Biochemist: The target is an ASCH domain-containing protein from Lewinellaceae, possibly one domain of a longer chain. Its site mixes greasy patches with charged side chains, so how does a binder cover the former without stranding the latter away from water?

The target sequence is: MSKAASILPIPVKRESFDAILAGTKKEEYRAFSPFWISRLATVNDQGEIESLREYDIVRFRHGSSSNSRIMDVEFKKIVIEEYTDEPEDSEERYGFAIILGEVLQTENV

The starting minibinder, 73 residues long, is: QKHKRVPVSSVKVDLELLKAMKEKNEILAAALEKDPEFLESTYELLKKRGIIKNESMQVYGDGDFVKRRFGNR

A model of the two together, with the target as the first chain:
């Protein structure tokens, strides 16, 4: 049995969906929160990030579940960004950037 | 100017918070896959009921947090 492609599901607003589809937006951002840390990184027992996760596809979704627009985009990598206008101890000091490649397929677009 | 990319070794994670949020994050992940507008409603409900108190955590489209600060990047 072959391994299925790993998919990172990302809900987005209309503006982000349209920009990614048009190719004018090449990166998507998420907060450095417990939710996104667990989905985007692996963490050891000492609170250190061991790696940033790798996926095959980023699946963007916009709209209601019954009529969602869906766009599968090549996953390139995840990187961590430091927001230097935040205090060094701010919870908002860091964030994730998800680097995107080519649009692979669409549904209801 | 406002951001730079950094290696993972530059960043520490609050392990106790990550562990404390594990169950709630699984619920939020499932909601995230269903409907972004549903997730936002669920987040506000959990906050009003005192289940979630971390105000820096934005579940729906954390990119909206970055977008509000820096525009659409």
């Amino acid at each position: 049995m072959s391994k299925a492609a790993s998919i990172l599901p990302i809900p987005v607003k209309r503006e982000s969906f349209d920009a990614i589809l048009a190719g004018t937006k090449k990166e998507e951002y998420r907060a450095f929160s417990p939710f996104w840390i667990s989905r985007l990184a692996t963490v050891n027992d000492q609170g250190e990030i061991e790696s940033l996760r790798e996926y095959d596809i980023v699946r963007f979704r916009h709209g209601s579940s019954s009529n969602s627009r869906i766009m599968d985009v090549e996953f390139k990598k995840i990187v961590i960004e430091e927001y230097t206008d935040e205090p060094e101890d701010s919870e908002e000091r860091y964030g994730f950037a998800i680097i995107l490649g080519e649009v692979l397929q669409t549904e209801n677009v | 100017q406002k951001h730079k990319r950094v290696p993972v070794s530059s960043v520490k994670v609050d392990l106790e918070l990550l562990k404390a949020m594990k169950e709630k994050n699984e619920i939020l992940a499932a909601a995230l896959e269903k409907d972004p507008e549903f997730l936002e409603s669920t987040y506000e409900l959990l906050k009003k009921r005192g289940i979630i108190k971390n105000e820096s955590m934005q579940v729906y489209g954390d990119g909206d947090f970055v977008k509000r600060r820096f525009g659409n990047r």

Structural biologist: Every structure and outcome here is computed, and none is measured. At the start, the binder's strand pairs with the target's strand at Ile80 and Glu82, its first helix covers target Pro34 and Phe35, and its third helix lies near target Tyr29 and Tyr83. Each set of changes is made on the working design, the best so far, and judged against it.

Biochemist: What does Asp35→Gly/Gln58→Asp do to the binder?

Structural biologist: The modelled interface improves, making this the working design. Both are peripheral loop positions. Asp35 grazes target Gly63, Ser64 and Ser65, whereas glycine grazes Arg61. Gln58 brushes target Trp36, and aspartate finds no lasting partner. Such faint contacts don't explain the gain.

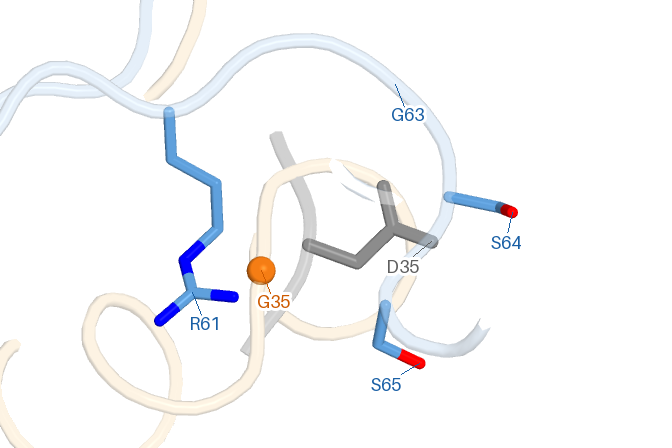
Asp35→Gly near target Arg61 and Ser64, with the old side chain gray, the new one orange and target residues blue. Throughout, dashed lines are the polar contacts of just the one model drawn; the description keeps to bonds found in a majority of the models.

Biochemist: And Pro36→Leu/Tyr60→His?

Structural biologist: The modelled interface deteriorates sharply, so we keep the working design. Pro36, in the second helix, rests on target Arg61, and loop residue Tyr60 on target Phe35. Afterwards the binder cannot be placed reliably, leaving no new contacts to interpret.

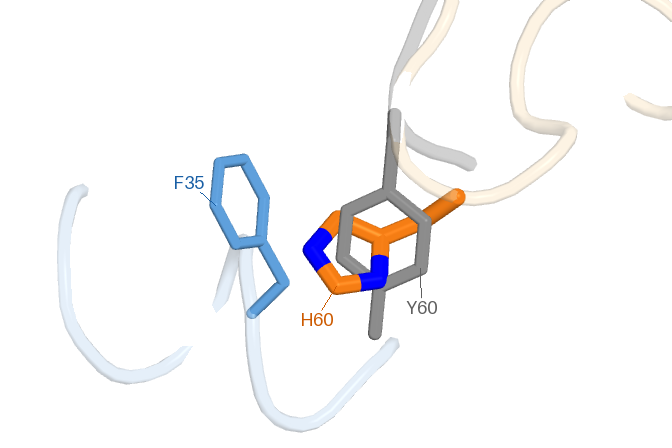
Tyr60→His beside target Phe35.

Biochemist: What about Val6→Asp/Lys12→Arg?

Structural biologist: The modelled interface deteriorates. Strand residue 6 keeps its backbone hydrogen bond to target Ile80, but aspartate loses valine's packing on Ile80 and Glu82. Loop residue Arg12 adds a salt bridge to target Glu48, apparently too little to offset a carboxylate beside hydrophobic and acidic neighbours.

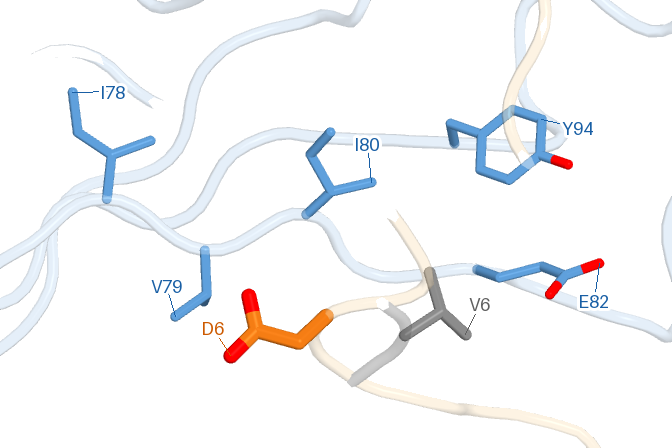
Val6→Asp near target Ile80 and Glu82.

Biochemist: How does His3→Phe/Glu37→Asp/Phe65→Tyr fare?

Structural biologist: The modelled interface improves, and all three carry forward. On the strand, Phe3 covers target Glu81 as well as Tyr83. In the second helix, Asp37 extends from target Ser64 to Ser65, hydrogen-bonding to its backbone. In the third, Tyr65 adds hydrogen bonds to the target backbone at Glu92 and Tyr94. This design cannot apportion the credit.

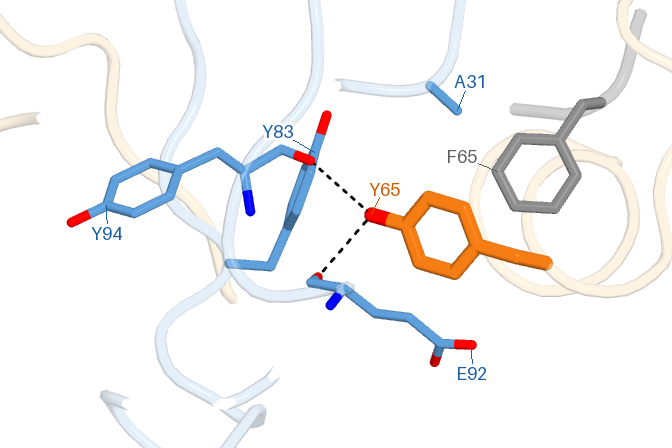
Phe65→Tyr near target Ala31, Glu92 and Tyr94, with the old binder laid onto the new pose.

Biochemist: Then Phe3→Arg/Asn25→Ser?

Structural biologist: Here the modelled interface deteriorates badly. Arg3 keeps the packing and pairs with target Glu81, but binder Arg73 loses its own bridge to that glutamate, suggesting competition. In the first helix, Ser25 trades asparagine's packing on target Phe35 for a hydrogen bond to Ser38.

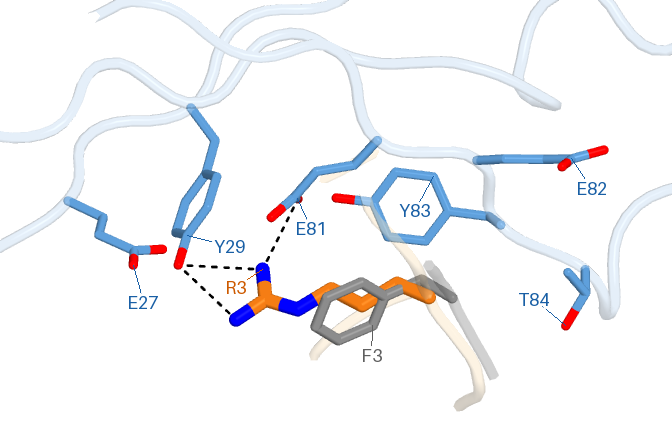
Phe3→Arg beside target Glu81 and Tyr83.

Biochemist: What comes of Arg5→Gln/Phe70→Asn?

Structural biologist: The modelled interface deteriorates. Strand residue Arg5 bridges target Glu27 and Glu81, while neutral glutamine keeps only the packing on Val79. In the third helix, Phe70 lies against target Tyr29 and Tyr83, but asparagine merely skims Tyr29. Either loss could matter.

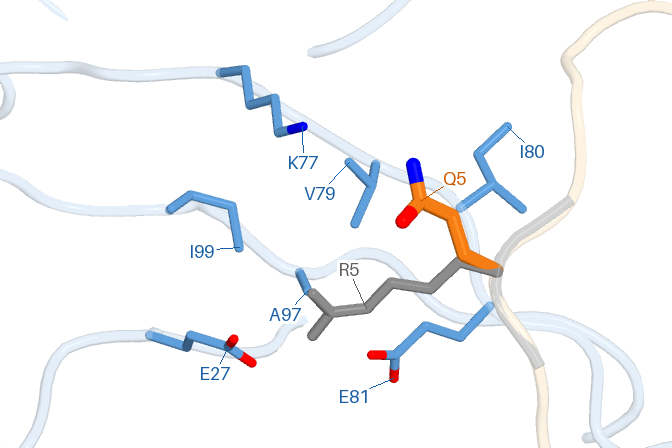
Arg5→Gln near target Glu27, Val79 and Glu81.

Biochemist: And Arg5→Tyr/Asp37→Pro?

Structural biologist: Again the modelled interface deteriorates. Tyrosine packs on target Val79 and Glu81 but cannot replace the salt bridges. Proline stays against target Ser64 and Ser65 without aspartate's hydrogen bond. Both preserve packing at the expense of polar pairing, a plausible cost.

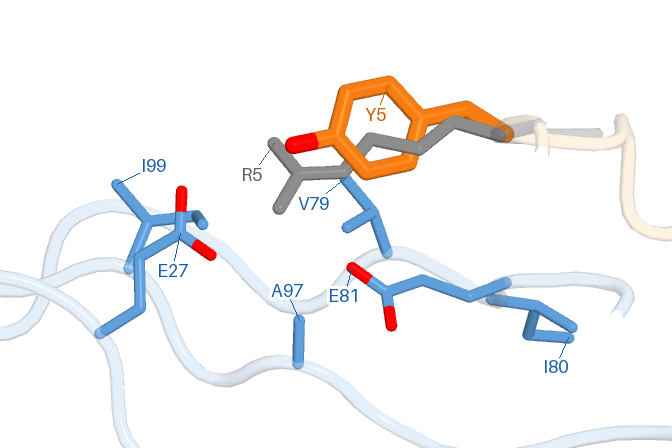
Arg5→Tyr near target Glu27, Val79 and Glu81.

Biochemist: What happens with Val59→Ala/Phe70→Glu?

Structural biologist: The modelled interface improves, giving a new working design. Loop residue 59 gives up packing on target Pro11 and Phe35, and its backbone hydrogen bonding shifts from Arg30 to Ser33 and Trp36. The smaller side chain may let the loop settle differently. Glu70 leaves target Tyr83, keeps Tyr29 and gains a salt bridge with Lys25, despite sitting near acidic Glu28.

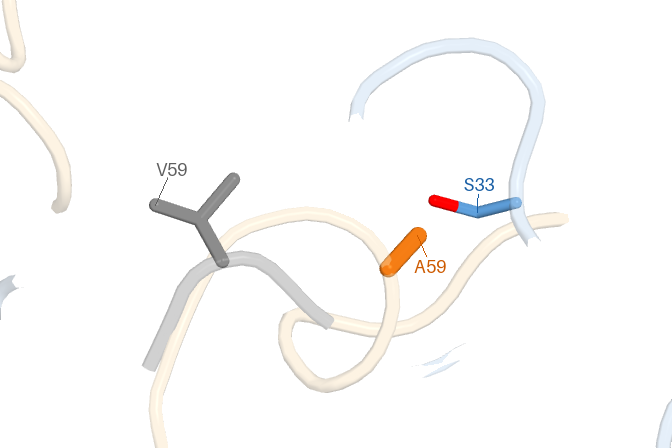
Val59→Ala beside target Ser33, with the old binder laid onto the new pose.

Biochemist: What does Tyr65→Asn do alone?

Structural biologist: The modelled interface deteriorates steeply. Tyr65 now packs on target Tyr29, Arg30 and Ala31, and asparagine loses Tyr29. As this is the only change, I infer that a small polar amide is a poor substitute for a broad ring here.

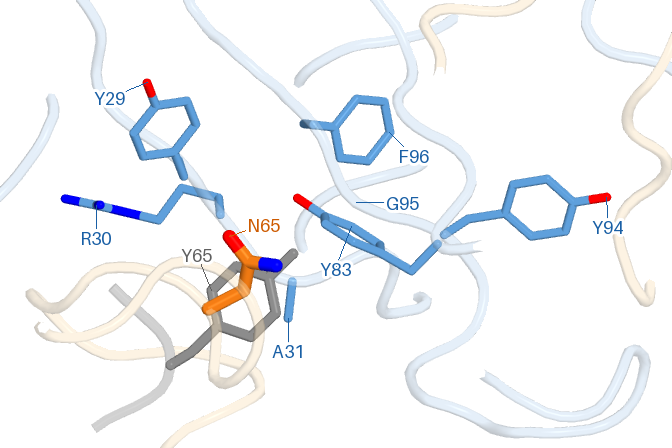
Tyr65→Asn near target Tyr29, Arg30 and Ala31.

Biochemist: How about Arg5→Glu/Ala59→Leu?

Structural biologist: With that pair, the modelled interface deteriorates. Glu5 retains target Val79 but loses the bridges to Glu27 and Glu81, whose charge it now shares. Leu59 returns to valine's arrangement against target Pro11, Phe35 and Arg30, abandoning the hydrogen bonds to Ser33 and Trp36.

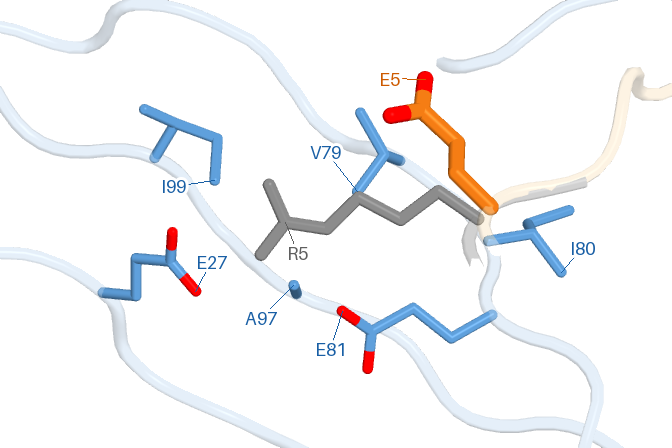
Arg5→Glu near target Glu27 and Glu81.

Biochemist: And Val13→Lys/Tyr65→Leu?

Structural biologist: The modelled interface deteriorates severely. Loop residue Val13 packs on target Ile37 and Ile49 and pairs with the Gly47 backbone. Lysine leaves that patch for target Ser90 and Tyr94, perhaps because its charge suits it poorly. Leu65 touches target Glu92 instead of Tyr29, Arg30 and Ala31.

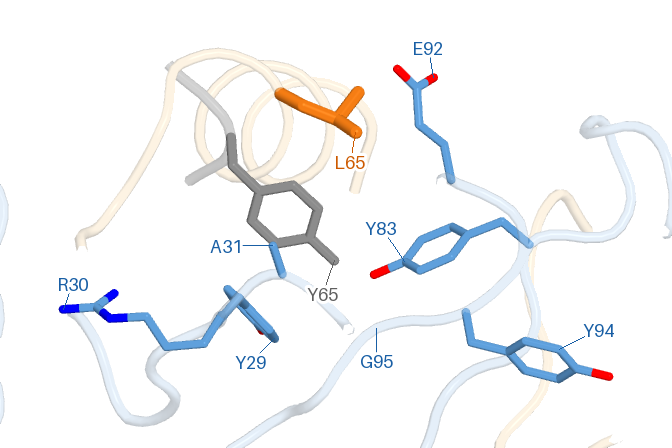
Tyr65→Leu near target Tyr29, Ala31 and Glu92.

Biochemist: What follows from Asp58→Glu/Arg69→Asn?

Structural biologist: The modelled interface deteriorates. Residue 58 stays marginal, brushing target Lys13 instead of Ala31. Arg69, in the third helix, packs on target Tyr29 and Tyr83 and forms a salt bridge and hydrogen bond with Glu92. Short, neutral asparagine keeps none of this, making it the likelier cause.

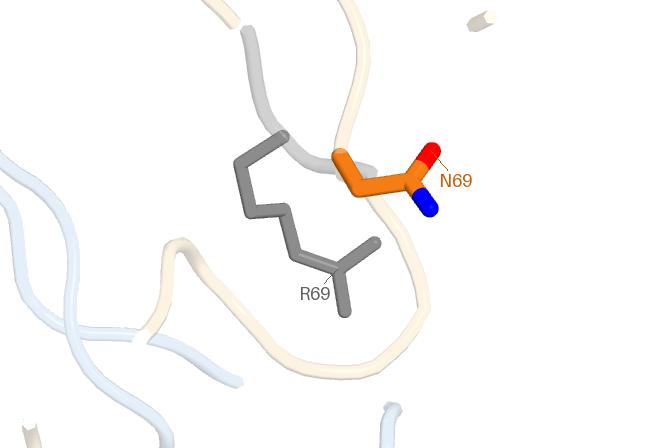
Arg69→Asn, with the old binder laid onto the new pose and no target residue close enough to draw.

Biochemist: And Leu32→Val/Arg73→Tyr?

Structural biologist: The modelled interface deteriorates greatly. In the first helix, the shorter valine keeps target Pro11 and Phe35 but no longer reaches Pro9. At the binder's tail, tyrosine finds no stable partner, whereas Arg73 packs on and hydrogen-bonds to target Tyr29 and bridges Glu81.

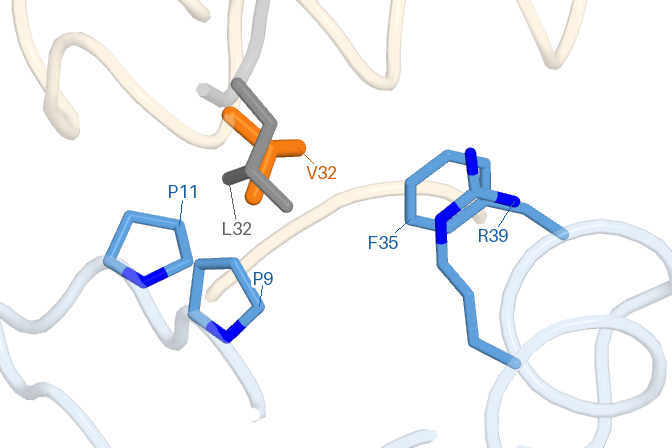
Leu32→Val near target Pro9, Pro11 and Phe35.

Biochemist: What of Glu33→Met/Ala59→Ile?

Structural biologist: The modelled interface deteriorates here too. First-helix residue 33 rests on target Pro9 either way. Ile59 packs on target Phe35 but forfeits the backbone hydrogen bonds to Ser33 and Trp36, which fits the idea that bulk disturbs this loop.

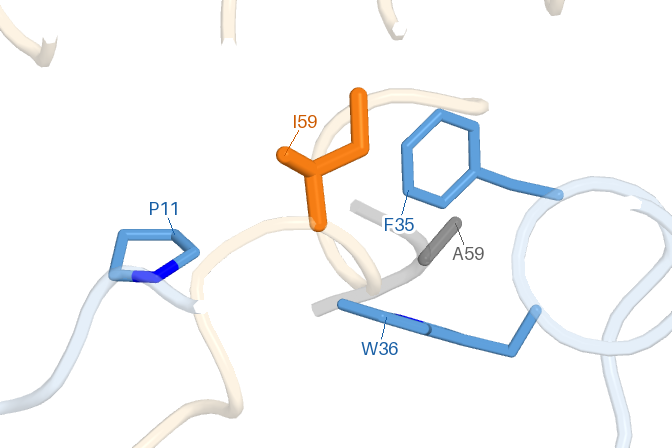
Ala59→Ile near target Phe35 and Trp36, with the old binder laid onto the new pose.

Biochemist: How does Tyr65→Phe fare by itself?

Structural biologist: The modelled interface improves, and this becomes the working design. The restored phenylalanine keeps target Arg30 and Ala31 and exchanges Tyr29 for Tyr83 and Glu92. Binder Arg69 switches its bridge from target Glu92 to Asp85. Tyrosine's earlier hydrogen bonds are already gone by this stage, so the ring may seat better without its hydroxyl.

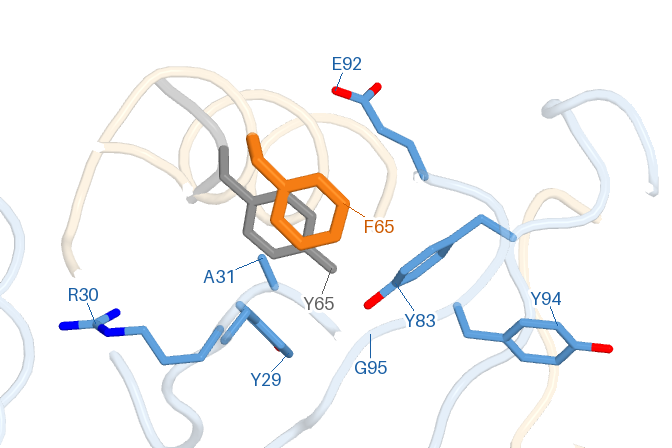
Tyr65→Phe near target Arg30, Ala31, Tyr83 and Glu92.

Biochemist: What about Val13→His/Leu15→His/Glu70→Ser?

Structural biologist: The modelled interface deteriorates heavily. His13 keeps target Ile49 and a hydrogen bond to Gly47 but loses Ile37 and Val43. In the first helix, residue 15 shifts from target Asp45 to Gly47. Ser70 retains target Tyr29 while losing glutamate's links to Lys25 and Ser16. Any of these could contribute.

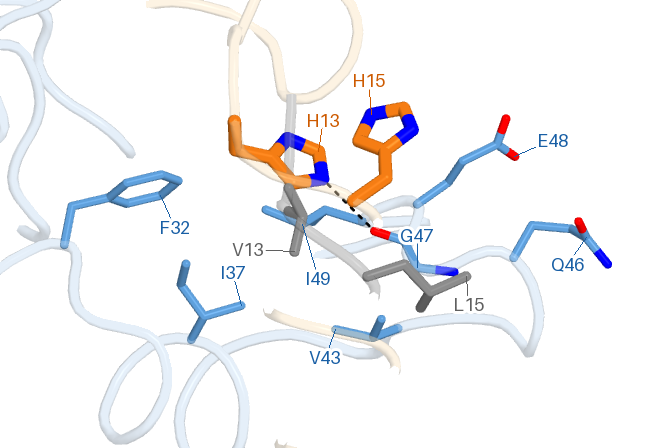
Val13→His/Leu15→His near target Ile37, Val43, Gly47 and Ile49.

Biochemist: And Lys12→Met/Glu70→Trp?

Structural biologist: The modelled interface deteriorates. Met12 packs on target Gly47 and Glu48, where lysine only grazes Phe32 and Gly47. Trp70 spreads over target Tyr29, Arg30 and Tyr83, hydrogen-bonding to the last, but loses Lys25 and Ser16. Binder Phe65 also loses Arg30 and Tyr83, so the rings may compete for that surface.

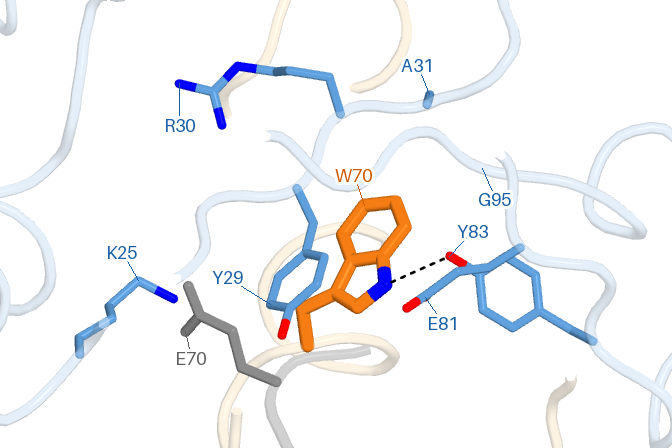
Glu70→Trp near target Lys25, Tyr29, Arg30 and Tyr83.

Biochemist: What does Asn25→Met/Gly35→Lys/Asp62→Trp give?

Structural biologist: The modelled interface deteriorates markedly. Met25 adds target Pro34 to its Phe35 contact, and Lys35 loses glycine's faint touch on Arg61. Loop residue Asp62 packs on target Val12 and Lys13 and hydrogen-bonds with the latter, whereas tryptophan only skims Pro11 and Lys13. Binder Leu28 and Leu32 also lose packing, suggesting wider disturbance.

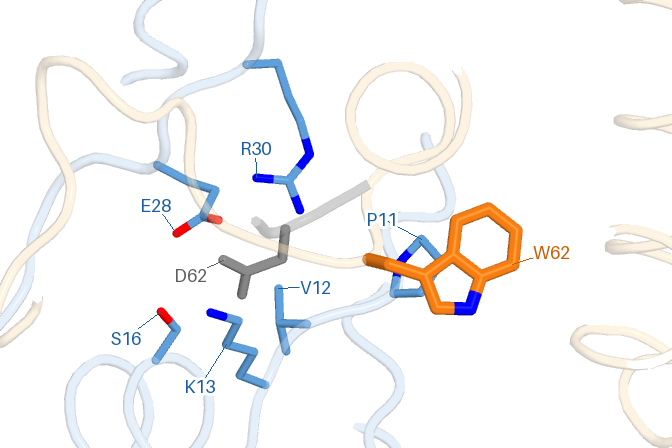
Asp62→Trp near target Pro11, Val12 and Lys13.

Biochemist: And Phe3→Ala/Glu33→Ala/Arg73→Met?

Structural biologist: The modelled interface deteriorates by a wide margin. Ala3 still touches target Glu81 and Tyr83, though with a much smaller side chain, and Ala33 only grazes Pro9 and Arg61. Met73, like tyrosine before it, loses target Tyr29 and Glu81, hinting that arginine's charge and hydrogen bonding matter.

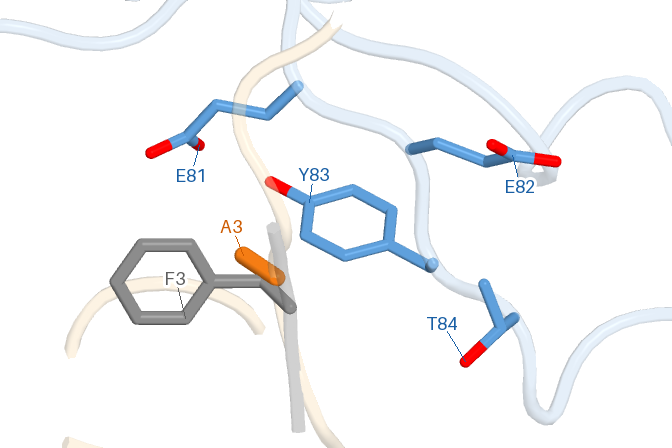
Phe3→Ala beside target Glu81 and Tyr83.

Biochemist: Which design comes out best overall?

Structural biologist: The one produced by Tyr65→Phe. Relative to the start it carries His3→Phe/Asp35→Gly/Glu37→Asp/Gln58→Asp/Val59→Ala/Phe70→Glu. Its modelled interface improves greatly on the original and is predicted with confidence.

Its sequence is: QKFKRVPVSSVKVDLELLKAMKEKNEILAAALEKGPDFLESTYELLKKRGIIKNESMDAYGDGDFVKRREGNR

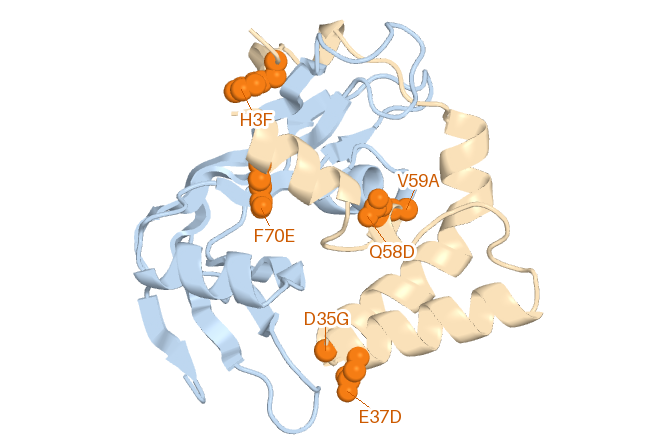
The final complex, with the target pale blue, the binder pale orange and side chains that differ from the start as orange spheres.

Biochemist: So what does this target want from a binder?

Structural biologist: The clearest preference in the predictions, backed by single changes, is an aromatic ring at binder position 65, with phenylalanine ahead of tyrosine, against target Arg30, Ala31 and Tyr83. The rest is inferred from combined changes and contacts.

The predictions favor a paired strand carrying Phe3 and Val6, with hydrophobic Val13 on target Ile37, Val43 and Ile49, and Leu32 on target Pro9, Pro11 and Phe35. Around these they favor complementary charges: binder Arg5, Arg69 and Arg73 facing target Glu27, Glu81, Asp85 and Glu86, and binder Glu70 facing target Lys25. Compact residues appear to suit the places where backbone hydrogen bonds form, as with binder Asp37, Ala59 and Asp62.

They disfavor charged or polar side chains at binder positions 6 and 13, removal of those arginines, bulk at 59, 62 or 70, and replacing Pro36 and Tyr60 together. Added packing is a poor bargain in these models when it displaces a salt bridge or a backbone hydrogen bond.